# A helical minibinder against a bacterial blue copper domain

A histidine, set between a phenylalanine and a proline, marks a patch of surface loops on a blue (type 1) copper domain-containing protein from Pseudomonadota. This protein is the target of an 86-residue helical minibinder. All structures and outcomes here are computed, with each effect judged by a predicted interface score and none measured in a laboratory.

Target sequence: MVTTSAYAADEHIVEITGFKFVPATITVKAGDTITWLNKDIAPHTATADDSSFDTGLLKQNESGSITVTENQTIAYFCKFHPSMKASLTVK

Starting binder: DPDIEAMVEVLVNLPEEKKFIELALDMKNYPENGDFEVMRKVLKVLLRKLSKKEIEKLLEYVKEMLKDDPELYNKFMKIFEEVKNQ

Predicted complex (target, then binder):
Amino acid sequence: MVTTSAYAADEHIVEITGFKFVPATITVKAGDTITWLNKDIAPHTATADDSSFDTGLLKQNESGSITVTENQTIAYFCKFHPSMKASLTVK
Amino acid sequence: DPDIEAMVEVLVNLPEEKKFIELALDMKNYPENGDFEVMRKVLKVLLRKLSKKEIEKLLEYVKEMLKDDPELYNKFMKIFEEVKNQ
Repeated sequence: MVTTSAYAADEHIVEITGFKFVPATITVKAGDTITWLNKDIAPHTATADDSSFDTGLLKQNESGSITVTENQTIAYFCKFHPSMKASLTVK
Repeated sequence: DPDIEAMVEVLVNLPEEKKFIELALDMKNYPENGDFEVMRKVLKVLLRKLSKKEIEKLLEYVKEMLKDDPELYNKFMKIFEEVKNQ
């Protein structure tokens, strides 16, 4: 019955700390989940340059997730702090 | 800008002992390449929400936070004065 599931996919954690995404670059597979966890007191977002995703505002200790589906590289940033930049590559 | 309003609302409602440190730290973390539009938007909201005494306290914290980056401090003060005079 469930032959394709989230279990075939890995979860990747990106911490938001010190006004940085950690790690700032990751490579993942189509179907994987990426979760941002904000450890800063200041709120942050992870917002794609191409608008394909936006976690919205994450307060301290809040998290947001996406599932990636297409082979591509996506640059993203915090919309409150645009110098906070990172990227993900989906293979 | 509702996203900026929401972010500022989180910061201005922090406890007093953290509020001005976090506001000043937020001002320190703006773009490297001279695009200060988000800082300008944040300062517009702050000038509406903070009292005159709170603004004076913010400026003291920003001065201390940016003491090692006088170029950024000068850019901050220029933008602050521009927004204040609108």

The histidine is the target's H81, and the site also includes F19, I41 to P43, L57, K59 and the rest of the loop from K79 to M84. Every edit is to the binder. Each step is compared with the baseline, the best design up to that point.

## Step 1. E16P+D26V+N29F

In helix 2, binder D26 hydrogen-bonds to target H81 and N29 lies against target F19. Loop residue E16 has no lasting contact.

Computed binding goes up, and all three edits enter the baseline. V26 trades the hydrogen bond for contact with F19, and F29 spans F19, H81, S83 and M84, while P16 stays off the interface. Binder Y30 gains a hydrogen bond to the target's F80 backbone, and binder D35 bonds to the side chain and backbone of S83. Nonpolar cover for F19 and M84 is a plausible cause, though the edits share the credit.

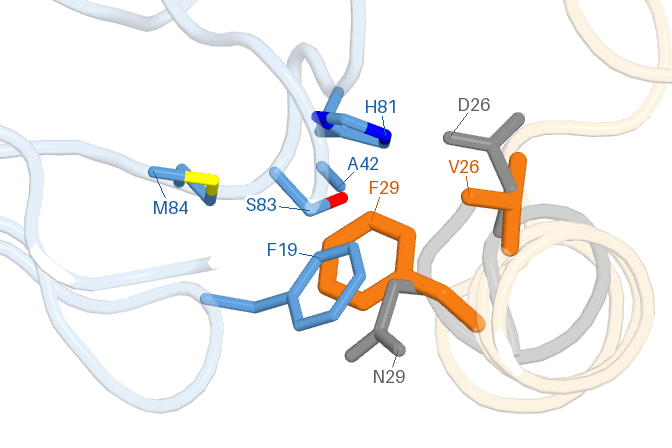
N29F and D26V near target F19, H81, S83 and M84, with old side chains in gray, new ones in orange and target residues in blue. Each close-up shows one of several predicted models, with close polar atoms joined by dashes; the text goes by what most predictions agree on, which may be fewer bonds.

## Step 2. D3F+L25Y+F29A

Binder D3, in helix 1, forms a salt bridge with target K79. In helix 2, L25 touches F19 and F29 covers the patch beside H81.

The variant is far inferior by the score and is dropped. F3 rests on target F80 with no salt bridge, Y25 still meets F19, and A29 holds no stable contact. Losing both a charge pair and a broad ring probably explains the fall.

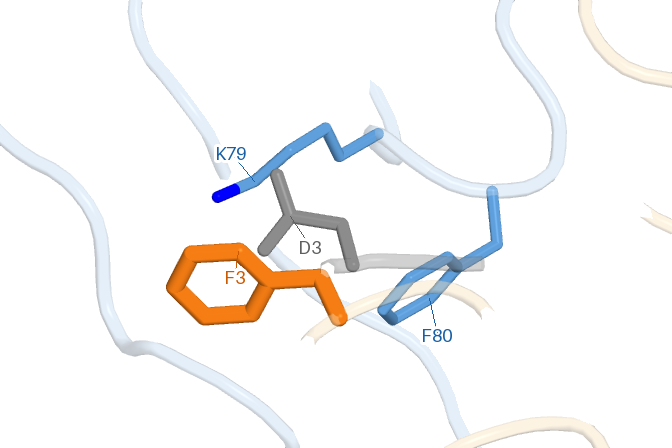
D3F beside target K79 and F80.

## Step 3. D3E+Y30V

This step lengthens the acid paired with target K79 and replaces binder Y30, which lies on H81 and bonds to the F80 backbone.

Computed binding goes down sharply, so the baseline stands. E3 keeps the salt bridge but comes near the like charge of target D54. V30 only grazes S83, and despite new contacts from binder K18 and the F29 backbone, V26 leaves F19 and D35 loses its bonds to S83. Charge repulsion and the missing tyrosine may both contribute.

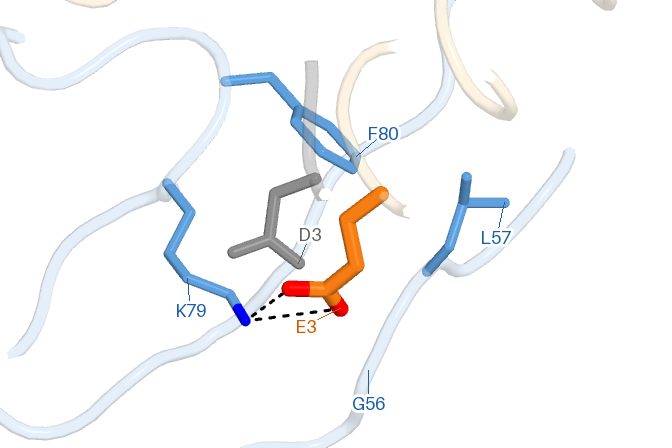
D3E among target G56, L57, K79 and F80.

## Step 4. D3I+F29M+D35S

Three contacts are altered: binder D3 with target K79, F29 with the F19 patch, and loop residue D35 with S83.

By the score this design is far inferior, and it is discarded. The model cannot place it reliably, so its contacts are unknown. Removing two polar anchors and a ring together may leave too little to orient the binder.

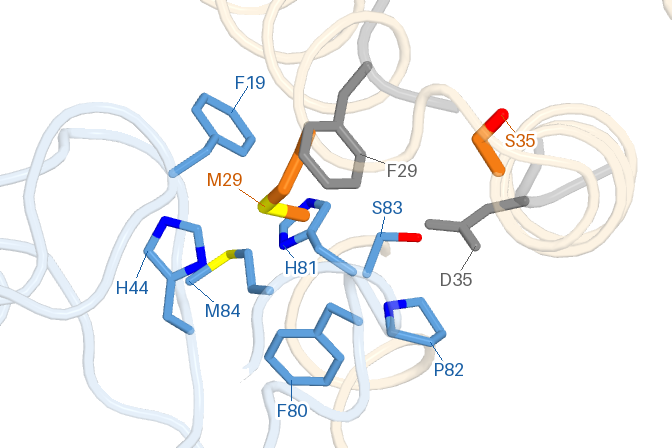
F29M and D35S, laid onto the earlier design's pose, near target F19, H81, P82, S83 and M84.

## Step 5. I21Y+V38T

Binder I21, in helix 2, has no regular partner on the target. V38, in helix 3, sits against target P82.

The pair is superior by the score and is carried forward. Y21 makes no persistent contact either, T38 stays on P82, and binder D3 now also touches F80. Threonine keeps valine's branched shape while adding a hydroxyl, but the contacts do not clearly explain the gain.

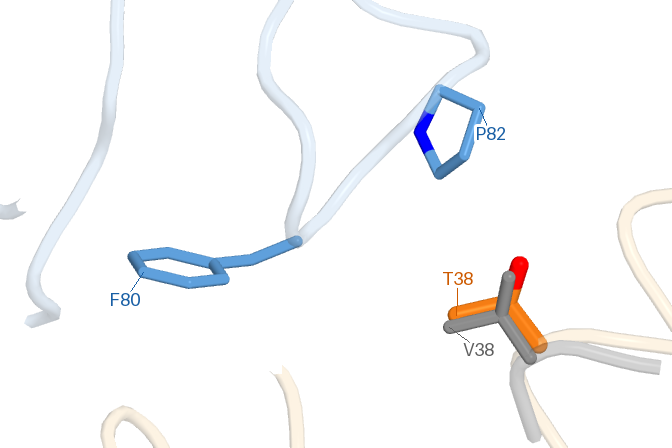
V38T next to target F80 and P82.

## Step 6. E22Q+V26H+F29Q

All three edits fall in helix 2, where binder E22 touches target I41, and V26 and F29 share F19.

Computed binding goes down, and none is kept. Q22 remains on I41, and H26 leaves F19 to hydrogen-bond with H81. Q29 reaches F19 and H81 and bonds to S83 through its backbone, but misses M84, while binder D3 slips off F80. The new hydrogen bonds apparently fail to repay the lost nonpolar contact.

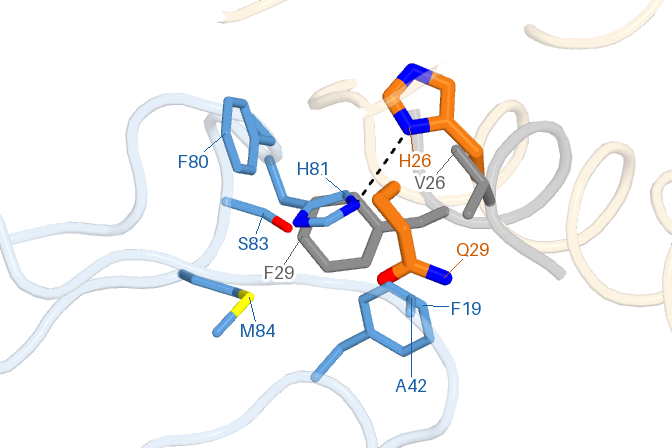
F29Q and V26H facing target F19, H81, S83 and M84.

## Step 7. D3Q+M7L+Y30F

Binder D3 pairs with target K79, M7 in helix 1 lies across P43 and F80, and Y30 bonds to the F80 backbone.

A large drop in computed binding leaves the baseline unchanged, and no dependable pose emerges. The edits look conservative, yet they remove a charge, a flexible side chain and a hydroxyl. Any of these could matter.

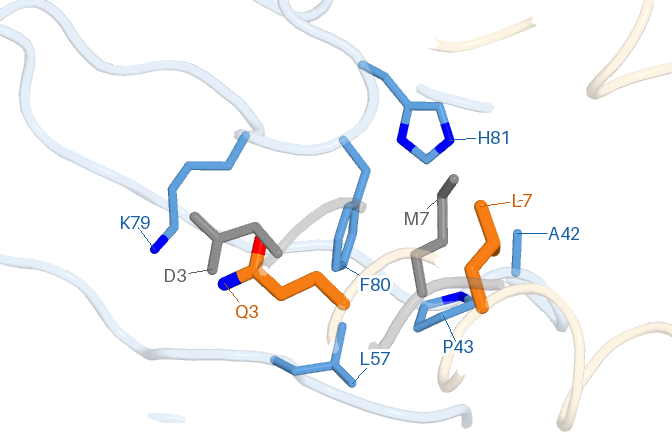
M7L and D3Q near target P43, L57, K79, F80 and H81.

## Step 8. F29Q+N33Q

Binder F29 contacts target F19, H81, S83 and M84. One turn along helix 2, N33 touches S83.

This variant is inferior by the score and is set aside. Q33 preserves the S83 contact, but Q29 retains only F19. The shrunken footprint at 29 is the likelier cause, consistent with step 6.

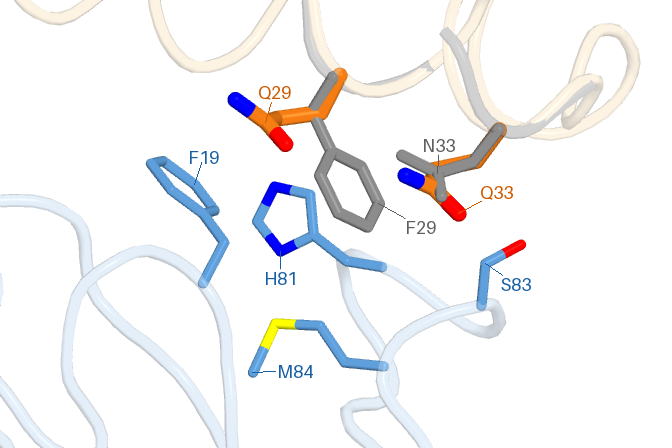
F29Q and N33Q beside target F19, H81, S83 and M84.

## Step 9. D3N+V10M+L11F

In helix 1, binder D3 pairs with target K79, V10 touches P43 and L57, and L11 touches A42 and P43.

Computed binding goes down steeply, and the edits are not retained. N3 keeps only F80 and M10 only P43. F11 has the same partners as the leucine, but binder L25 parts from F19. The lost salt bridge is one suspect, and extra bulk around P43 may also displace the binder.

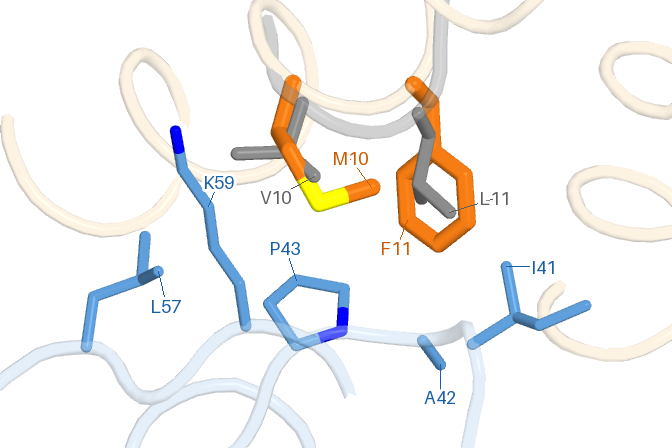
V10M and L11F near target I41, A42, P43 and L57.

## Step 10. M7D+E22D+N33Q

Before editing, binder M7 covers target P43 and F80, E22 meets I41, and N33 meets S83.

The result is far inferior by the score, has no trustworthy pose, and is dropped. M7D is chemically the harshest edit, since burying a carboxylate against proline and phenylalanine costs hydration, but its effect is not isolated.

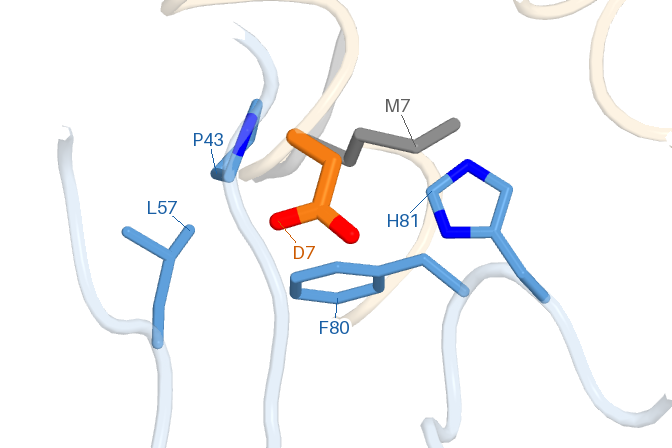
M7D, laid onto the earlier design's pose, among target P43, L57, F80 and H81.

## Step 11. L14K+N33D

Two charges are introduced, at binder loop residue L14, which rests on target I41, and at N33, beside S83.

The baseline stays, as computed binding goes down by a wide margin. D33 gains a hydrogen bond to S83, but K14 hardly reaches I41. Binder L25 moves from F19 to I41, V26 loses F19, and L11 loses A42. Lysine may be a poor cover for I41, unsettling the nonpolar contacts nearby.

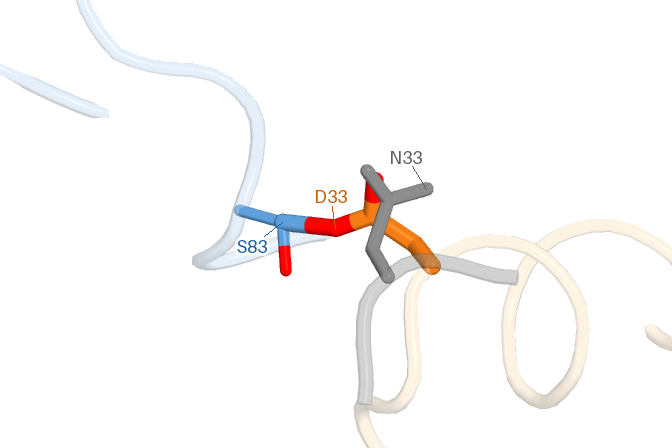
N33D next to target S83.

## Step 12. E22Q+F29W

Binder E22, against target I41, loses its charge, and F29, on the F19 patch, receives a larger ring.

Computed binding is essentially level, so the baseline is retained. Q22 still meets I41 and W29 has all of phenylalanine's partners, although binder L25 loses F19 and N33 loses S83. The patch seems to accept a second kind of aromatic residue, and the charge at 22 appears dispensable.

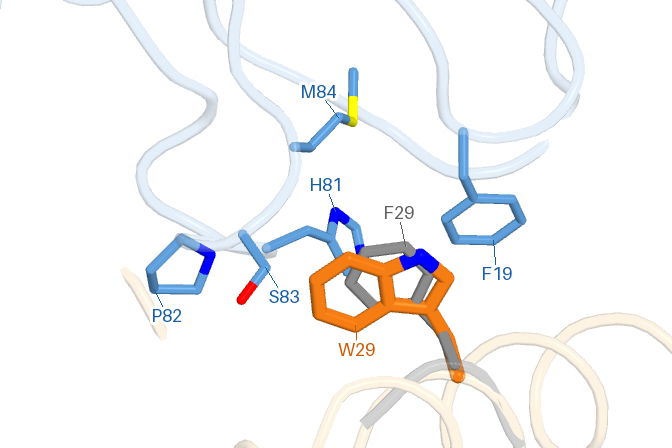
F29W against target F19, H81, P82, S83 and M84.

## Step 13. E22D+L25A+F29L

Three helix 2 side chains shrink: binder E22 at target I41, and L25 and F29 at F19.

The design is far inferior by the score and goes no further. Without a credible pose, its contacts cannot be read. Thinning this face of the helix probably leaves F19 poorly covered, even though leucine is hydrophobic.

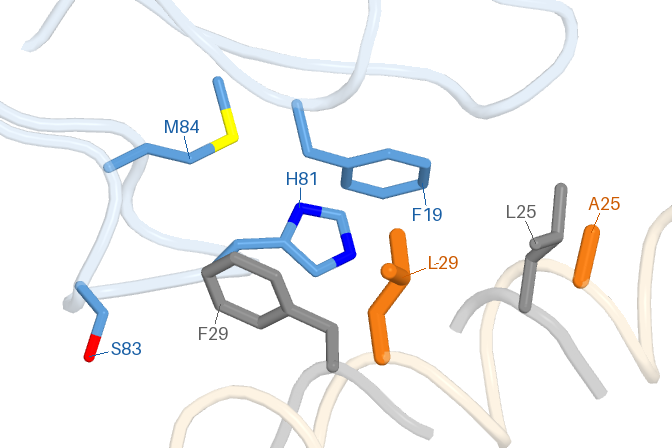
F29L and L25A near target F19, H81, S83 and M84.

## Step 14. D3S+E22D

Binder D3 touches target F80 and pairs with K79, while E22 lies along I41.

Computed binding goes down heavily, and the baseline holds. S3 keeps F80 but loses K79, and D22 still touches I41. The missing salt bridge is the most visible change, though the shorter acid at 22 may contribute, as it also appears in steps 10 and 13.

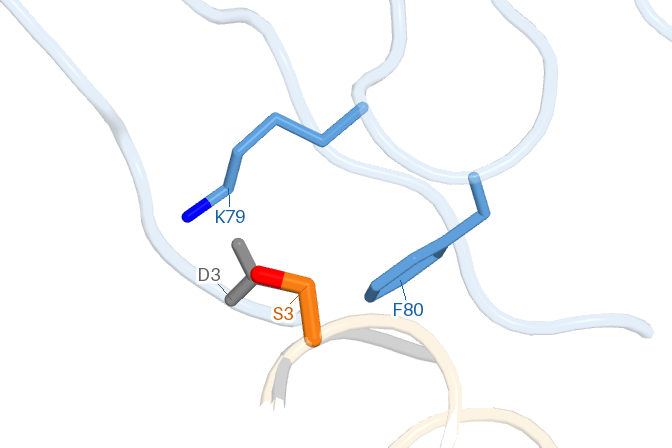
D3S beside target K79 and F80.

## Step 15. A6G+L11V

In helix 1, binder A6 just brushes target L57, and L11 covers A42 and P43.

These edits prove far inferior by the score and are left behind. G6 remains marginal at L57, and V11 no longer reaches A42. Glycine and valine also favor helices less than the residues they replace, so a weakened helix may add to the lost contact.

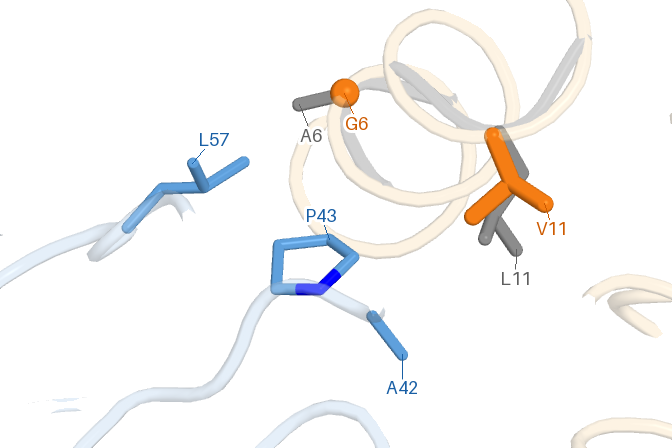
L11V and A6G near target A42, P43 and L57.

## Step 16. P31V+V42T

Neither binder P31, in helix 2, nor binder V42, in helix 3, makes sustained contact with the target.

Computed binding goes up, and both edits join the baseline. The new residues also stay off the interface, but binder M7 gains contact with target H81. The effect is presumably indirect, perhaps through a small adjustment of the helices.

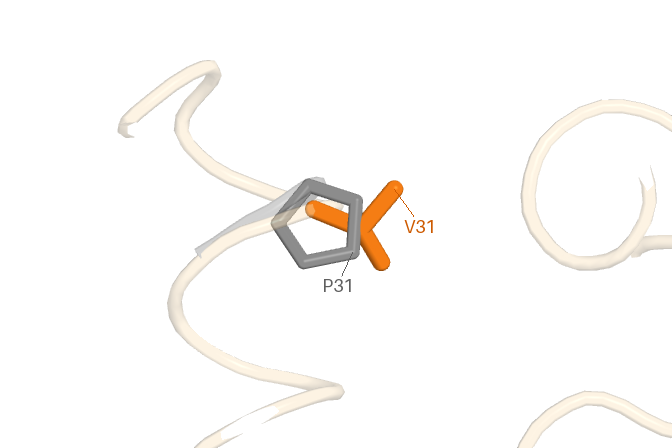
P31V, with no target residue close enough to be drawn.

## Step 17. F29E+T42I

An acid replaces binder F29 on target F19, H81, S83 and M84, and isoleucine replaces T42, away from the interface.

The variant is far inferior by the score and is not adopted. E29 keeps only F19, and I42 has no steady partner. Binder V10, N33 and D35 pick up contacts, but D3 loses F80 and M7 loses H81. A charge on this largely nonpolar patch is the probable cause.

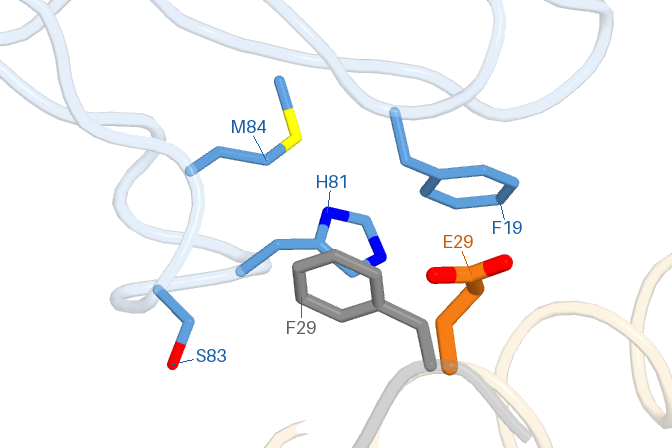
F29E facing target F19, H81, S83 and M84.

## What this target wants from a binder

The best design comes from step 16 and carries E16P+I21Y+D26V+N29F+P31V+V38T+V42T. It is far superior to the start by the score, and its interface is predicted with confidence.

Final binder: DPDIEAMVEVLVNLPPEKKFYELALVMKFYVENGDFETMRKTLKVLLRKLSKKEIEKLLEYVKEMLKDDPELYNKFMKIFEEVKNQ

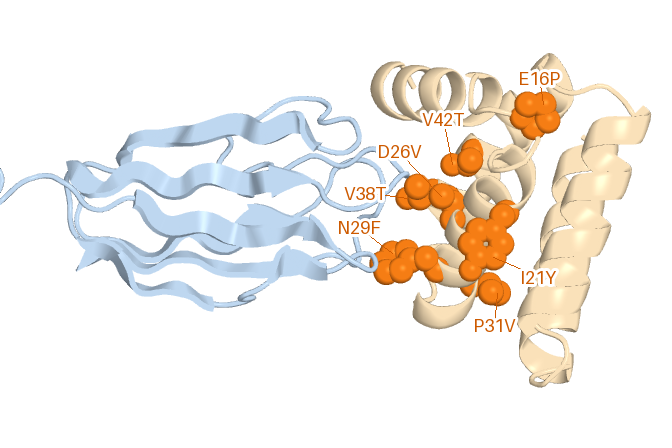
The final complex, with the target in pale blue, the binder in pale orange and side chains that differ from the start as orange spheres.

Because every step combines edits, preferences at single positions are inferences. The predictions favor an aromatic ring at binder position 29, spanning target F19, H81, S83 and M84, with phenylalanine and tryptophan about equal. Nonpolar L25 and V26 complete the cover of F19. Binder M7, V10, L11 and L14 supply a second nonpolar surface over target I41 to P43, L57 and F80, and T38 rests on P82. At 22, glutamate or glutamine can lie along I41.

The favored polar anchors are binder D3 to target K79, Y30 to the F80 backbone, and D35 to S83. Every variant that replaces one of them shows a large fall in computed binding, even when glutamate at 3 preserves the salt bridge.

The predictions disfavor charges at 7, 14 and 29, shorter side chains at 11, 22 and 25, and any nonaromatic residue tried in place of F29. They also disfavor trading nonpolar cover for an extra hydrogen bond, while leaving room for gains from edits outside the interface.